The starting design was an 80-residue helical minibinder that sat against a bacterial isoprenyl transferase mainly through its fourth helix, with support from helices 2 and 3. All structures and binding effects described here were computed rather than measured.

Target sequence: MEKIDKKAIPHHIAIIMDGNRRWADKRDLDANKGHEEGARNLDRIVERCKELGVKNLTVYTLSTENWRKRTTKEVAGIFDLLLRIVKEKKEDYEKEGIKLFVLGNFQAFPRRVARAISEMLKIVLKNERIKVNLALNYGGRDEIVRAIKEIIKEGVPADKVNEELVSKHLYTNGQPDPDLIIRTGGEVRLSNFLLWQLSYSELYFTDTLWPDFGPKELDRAILEYQRRQRRFGK

Starting design: SEALKREALERLEEVAAAVKRGASLDEIEELLIAFARVWSKVKDPDVKAAMDDLFEYVRENVSDPNVYYLLIYFFLYGPD

Structure prediction before any mutation:
């Protein structure tokens, strides 16, 4: 059995967590039960990442894609879940060494939701084990446009604009780009996720639905990442 | 009461007008707070029908998902 090489762990993993609705549908459950199980699975994946020494985990939680097709019940369920996570897991994240960040325009959410998220983000950790980025109200094209507007507003002359400057104006500033991007749920596309940052990422697509993508499935993705690195000299 | 129903419809029309003219999210939220205070007291079917019309308008005509999220939040959770 091939074992994970602990000296070649991807530093930053990014995940498109697809399949919660289909998981629930297969079980004749409401879609929000799939989202709840997906959140529980995220906890398992964060724990496995900490065990392996992954330092940055980014998860596509709520994109700006396809929002017109989301039912009112789904959107309400997502807000309920976020508010409950903020209230119930604040101390647990601190004790577990999880530093949370948000990628996206969460300030555009209703003020109570945005305030709750802001308070969660202020937690200062004594012993940080992992940085977890929640992509909320996020789109990669929007992120790039936002960065361009900020650079223009700062009056940066064209000959001073470079990749480093653009990267410094992204939500991910201060963190390395992802080494590995995983998409669960069977689709083979990036769906406007981390468009700038993914330039050199290995891409891993699986049919496994997100709630079923546990620690063993993550290990399998990392093993494939390591196999590709050996083939390409990385 | 009929007075509360009329006020709810007026507040909802203010929300709809703000949405249609492309008002800021802050302005729309303030108008939604005012609507939600009255809506929480009245729960009239005609007001509900008008709310559904506004949802459909936003889904079809508004490019910013955050307008849709604001409507959902206040229509389901109220002003609190």
């Amino acid at each position: 059995m091939e074992k994970i090489d602990k000296k070649a762990i991807p530093h930053h993993i990014a995940i498109i967590m697809d399949g919660n609705r289909r998981w629930a549908d297969k079980r004749d459950l409401d879609a929000n039960k799939g989202h709840e199980e997906g959140a529980r699975n995220l906890d398992r994946i964060v724990e496995r990442c900490k065990e392996l020494g992954v330092k940055n985990l980014t998860v596509y939680t709520l994109s700006t894609e396809n929002w017109r097709k989301r039912t009112t019940k789904e959107v309400a369920g997502i807000f309920d879940l976020l508010l409950r996570i903020v209230k119930e897991k604040k101390e647990d994240y601190e004790k577990e060494g999880i530093k949370l960040f948000v990628l996206g325009n969460f300030q555009a959410f209703p003020r109570r939701v945005a305030r709750a998220i802001s308070e969660m983000l202020k937690i200062v950790l004594k012993n940080e084990r992992i940085k977890v980025n929640l992509a909320l109200n996020y789109g990669g094209r929007d992120e790039i446009v936002r960065a361009i507007k900020e650079i223009i507003k700062e009056g940066v002359p064209a000959d001073k604009v470079n990749e480093e400057l653009v990267s410094k104006h992204l939500y991910t500033n201060g963190q390395p780009d992802p080494d590995l991007i995983i998409r669960t749920g069977g689709e083979v596309r990036l769906s406007n996720f981390l468009l700038w940052q993914l330039s050199y990422s290995e891409l891993y697509f699986t049919d496994t639905l997100w709630p079923d993508f546990g620690p063993k499935e993550l290990d399998r993705a990392i093993l494939e990442y390591q196999r590709r690195q050996r083939r390409f000299g990385k | 009461s009929e007075a509360l129903k009329r006020e709810a419809l007026e507040r909802l029309e203010e929300v709809a007008a703000a949405v249609k003219r492309g008002a800021s999210l802050d302005e729309i939220e303030e108008l939604l707070i005012a609507f939600a205070r009255v809506w929480s007291k009245v729960k009239d079917p005609d007001v509900k029908a008008a709310m559904d019309d506004l949802f459909e308008y936003v889904r079809e005509n508004v490019s910013d998902p955050n307008v849709y999220y604001l409507l959902i939040y206040f229509f389901l959770y109220g002003p609190d």

Binder helix 4 lay across target Trp67, Thr72, Val75, Ala76, Phe79 and the stretch from Ala108 to Val113. On binder helix 2, Asp26, Glu29 and Glu30 formed salt bridges with target Arg111, while Arg59 on helix 3 met target Arg68. This design served as the first lead.

When introduced together, p.Val62Glu and p.Tyr68Met had no appreciable effect on predicted binding. Binder loop residue 62 kept its hydrogen bond to target Arg68, which ran through the binder's backbone. On helix 4, Met68 still rested against target Trp67 but lost the tyrosine's bond to the Arg70 backbone. Binder Arg59 picked up a bond to that backbone, perhaps compensating. Neither substitution was kept.

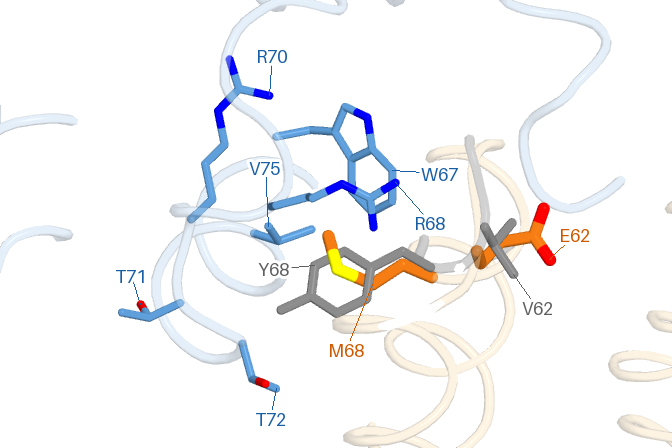
Substitutions p.Val62Glu and p.Tyr68Met near target Trp67, Arg68 and Arg70, with old side chains gray, new ones orange and target residues blue. In every panel, a dashed line is a polar contact in that particular model; the discussion ignores those that don't recur across predictions.

Carrying p.Ile72Tyr, the binder was predicted to be far weaker than the current lead. Ile72, on helix 4, had fitted against target Thr72 and Val75. The mutant could not be placed reliably, so its contacts were unknown, but a large aromatic ring may have been too bulky there.

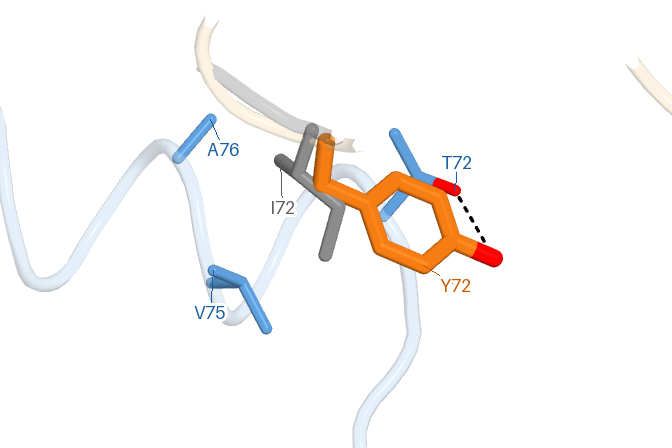
Substitution p.Ile72Tyr with target Thr72, Val75 and Ala76.

For the p.Pro79Ile mutant, binding was expected to be weaker than the current lead's. Pro79, in the binder's terminal loop, had made a backbone hydrogen bond to target Arg112. The mutant's placement was uncertain, leaving no contacts to explain the loss.

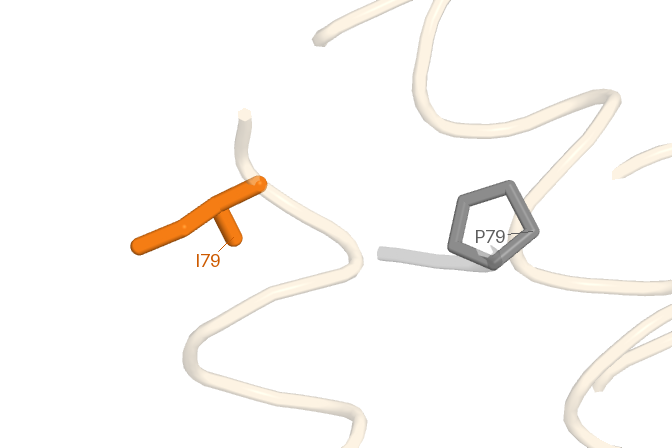
The p.Pro79Ile mutant laid onto the earlier design's pose.

The computed outcome of p.Ile72Val with p.Pro79Asp was essentially no change, and the lead stood. Val72, branched and aliphatic like isoleucine, stayed against target Thr72 and Val75 and also met Ala76. Asp79 made no lasting contact, while binder Arg59 gained a bond to the target's Arg70 backbone. Proline thus seemed dispensable in this pairing, suggesting that the previous loss had more to do with introducing isoleucine.

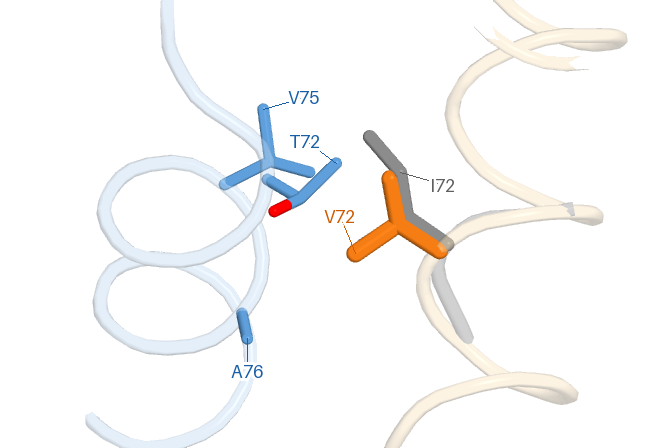
Substitution p.Ile72Val with target Thr72, Val75 and Ala76.

Introducing p.Phe74Tyr greatly improved predicted binding. Phe74, on helix 4, had made no stable contact with the target, and Tyr74 only grazed Pro110 and Arg111, while binder Tyr69 lost contact with target Leu62. The added hydroxyl may have suited the polar surroundings of Arg111, but the contacts did not explain so large a gain. This mutant became the current lead.

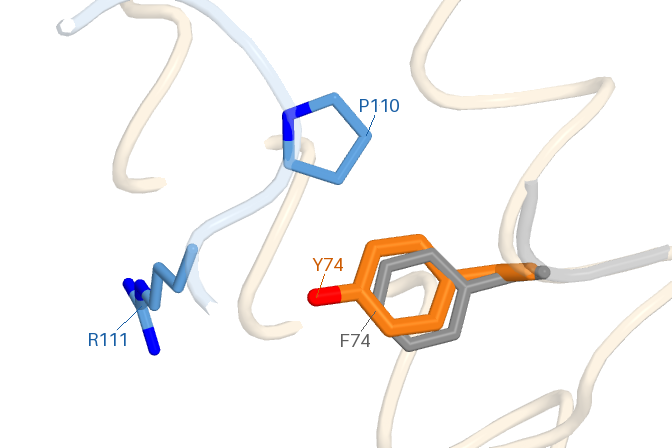
Substitution p.Phe74Tyr with target Pro110 and Arg111.

With p.Glu30Lys, the binder was modelled as weaker than the current lead. The salt bridge from this helix 2 position to target Arg111 disappeared, and the lysine scarcely reached the arginine. Reversing the charge probably replaced attraction with repulsion, and Glu30 was retained.

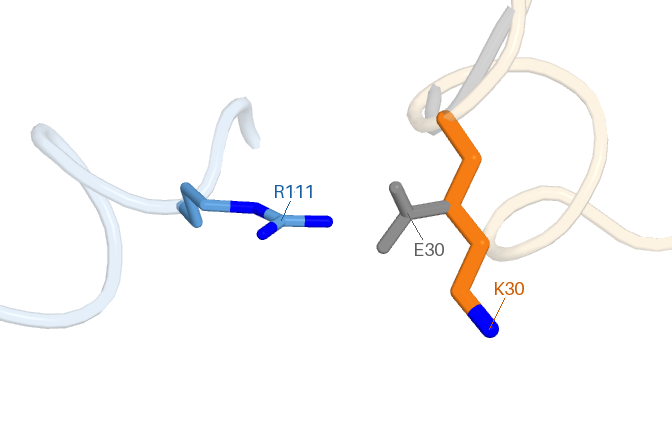
Substitution p.Glu30Lys with target Arg111.

For the mutant combining p.Phe55His and p.Tyr73Asn, expected binding fell far below the current lead's. On helix 3, His55 only brushed target Thr72, where phenylalanine had packed. On helix 4, Asn73 kept contact with target Pro110 and bonded to the Arg111 backbone, but no longer covered Val113. Binder Glu29 and Glu30 also lost part of their hold on Arg111, and new contacts with target Thr64 and Thr72 did not make up the difference. Losing the aromatic cover at 73 was a plausible cause, though neither substitution was tested alone.

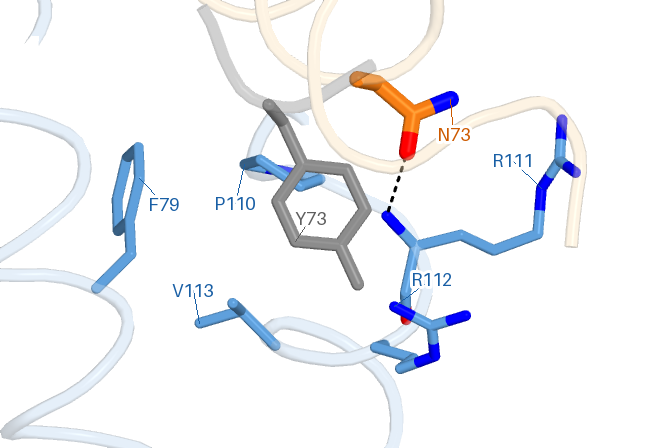
Substitution p.Tyr73Asn with target Phe79, Pro110, Arg111 and Val113.

The predicted outcome of p.Glu29Trp was a large loss of binding. Glu29, on helix 2, had lain along target Arg111, pairing with its charge and hydrogen bonding to its backbone. Tryptophan preserved only the packing, and the salt bridge from binder Glu30 went too. A broad ring apparently could not stand in for the carboxylate.

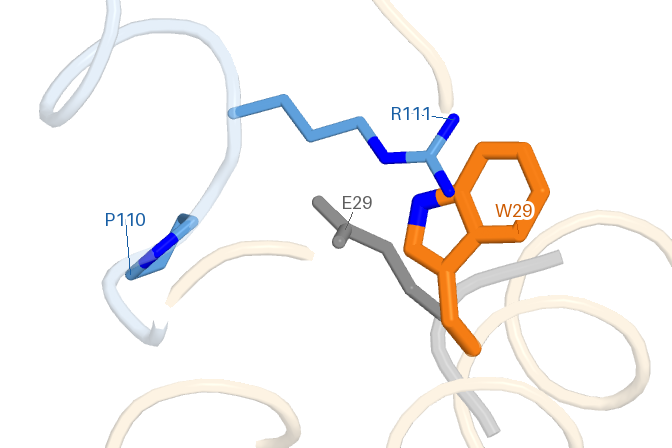
Substitution p.Glu29Trp with target Pro110 and Arg111.

When placed in the current lead, p.Leu76Met left computed binding about the same. Leu76, on helix 4, had only skimmed target Thr72 and Ala76 in that design, whereas the flexible methionine settled against Ala76. Closer contact there brought no evident benefit, and the substitution was not carried forward.

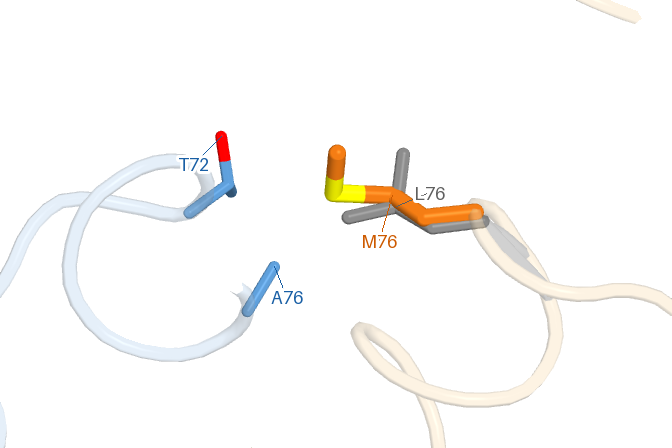
Substitution p.Leu76Met with target Thr72 and Ala76.

Bearing p.Asn66Met, the binder was predicted to bind more weakly than the current lead. Asn66, early in helix 4, had touched target Ala108 and hydrogen bonded to Asn137. Methionine lay against Ala108, Phe109 and Asn137 but gave up the bond. Nearby packing also shifted, with binder Tyr69 trading target Phe109 for Leu62. The polar pairing seemed to be worth more than the added nonpolar contact.

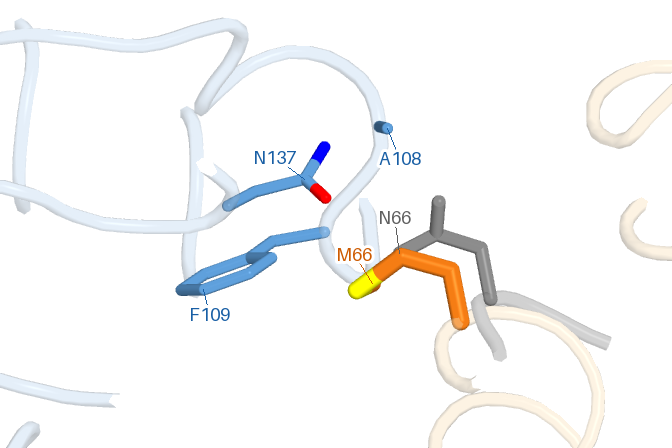
Substitution p.Asn66Met with target Ala108, Phe109 and Asn137.

For p.Asp64Leu, binding was expected to fall short of the current lead's. Asp64, in the loop before helix 4, had hardly touched target Trp67. Leu64 and neighbouring Pro65 now met target Thr64, and binder Val62 and Ser63 gained contacts with Trp67. These additions did not explain the loss. Aspartate often caps the start of a helix, so leucine may have removed support within the binder.

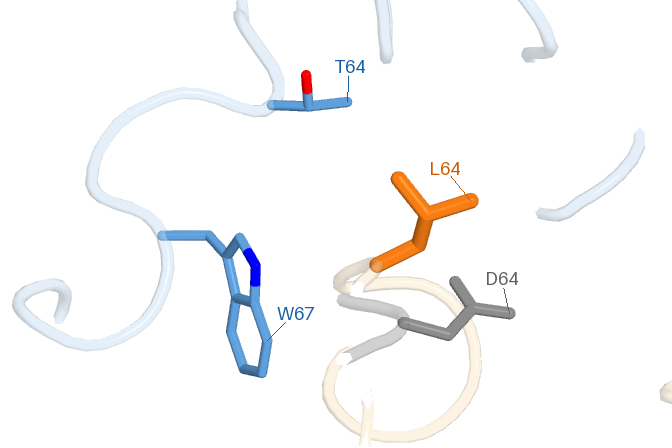
Substitution p.Asp64Leu with target Thr64 and Trp67.

The modelled result of p.Glu29Ile was a steep drop in binding. Like tryptophan, isoleucine still leaned on target Arg111 without the salt bridge or backbone hydrogen bond. Binder Tyr77 also lost a bond to the target's Ala76 backbone. Similar results from such differently sized hydrophobic residues pointed to the missing carboxylate as the shared cause.

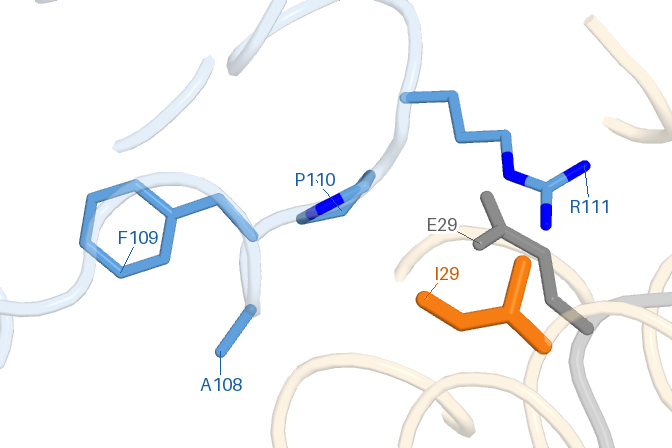
Substitution p.Glu29Ile with target Ala108, Phe109, Pro110 and Arg111.

Introduced together, p.Phe55Ala and p.Leu76Val improved predicted binding. Ala55 largely withdrew from target Thr72, Val76 sat against Ala76 more closely than leucine had, and binder Tyr68 gained contact with target Val75. Smaller side chains may have let helix 4 seat better, although the credit could not be assigned to either substitution. Both joined Tyr74 in the current lead.

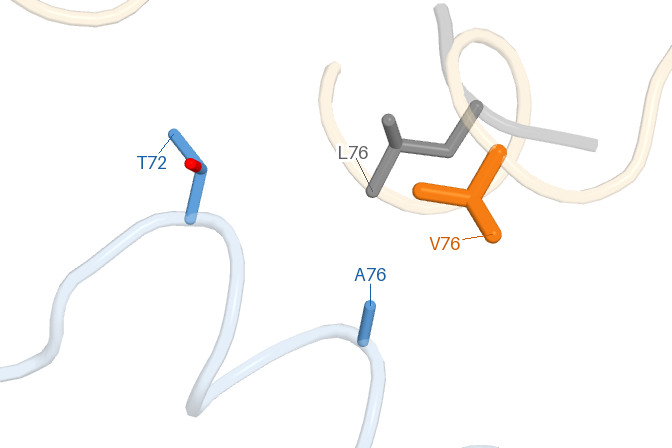
Substitution p.Leu76Val with target Thr72 and Ala76.

Carrying p.Tyr77Leu, the binder was computed to be stronger than the current lead. Tyr77, late in helix 4, had touched target Asp80 and hydrogen bonded to the backbone at Ala76 and Asp80. Leucine exchanged those bonds for packing against Ala76, Phe79 and Asp80, suggesting that this face of the target helix suited a compact nonpolar group. The substitution was carried forward.

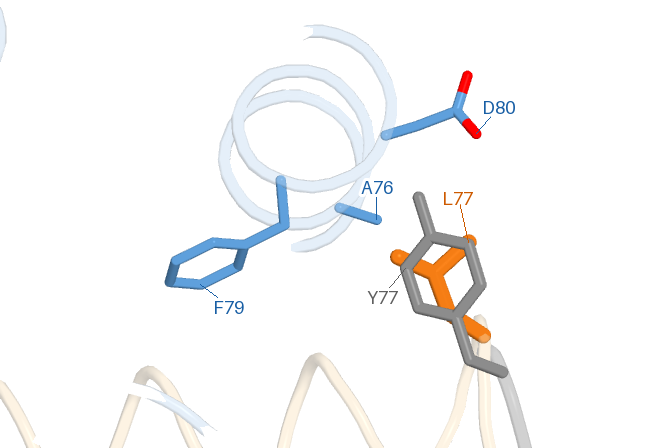
Substitution p.Tyr77Leu with target Ala76, Phe79 and Asp80.

For the p.Arg59Asp mutant, binding was expected to be far weaker than the current lead's. On helix 3, Asp59 kept the bond from its own backbone to target Arg68, but lost the arginine's packing and its bond to the Arg68 backbone. Binder Tyr68 and Tyr69 also lost their bonds to target Arg70, and Tyr68 left Val75. Although its charge complemented this basic stretch, aspartate probably lacked the necessary reach and hydrogen bond donors.

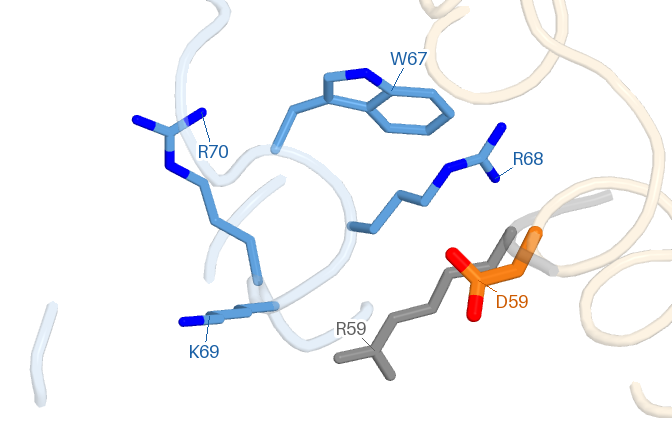
Substitution p.Arg59Asp with target Trp67, Arg68, Lys69 and Arg70.

The best design overall carried p.Phe55Ala, p.Phe74Tyr, p.Leu76Val and p.Tyr77Leu. Its predicted binding was far better than the starting design's, and its interface was modelled with confidence.

Final design: SEALKREALERLEEVAAAVKRGASLDEIEELLIAFARVWSKVKDPDVKAAMDDLAEYVRENVSDPNVYYLLIYYFVLGPD

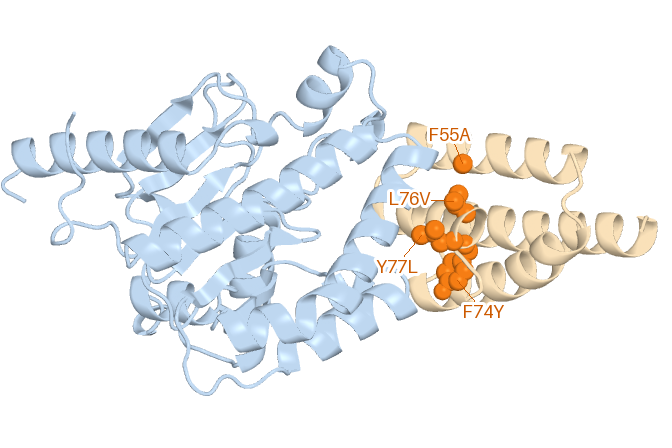
The final complex, with the target pale blue, the binder pale orange and side chains that differ from the start as orange spheres.

Against this target, the predictions favored acidic binder residues around target Arg111, especially Glu29 and also Glu30, along with a long hydrogen bond donor, Arg59, at target Arg68 and a small amide, Asn66, at target Asn137. Along binder helix 4, they favored isoleucine or valine at 72 and leucine at 77 against the target surface from Thr72 to Phe79, and probably an aromatic residue at 73 over target Pro110 and Val113. Binder Tyr74 was strongly preferred to phenylalanine, and Asp64 preferred to leucine, although neither made much contact. Small residues at 55 and 76 were favored as a pair.

The predictions disfavored hydrophobic replacements at binder positions 29, 64 and 66, charge reversal at 30 or 59, a bulky ring at 72, isoleucine at 79, and His55 combined with Asn73. Extra contact alone was a poor guide to stronger predicted binding.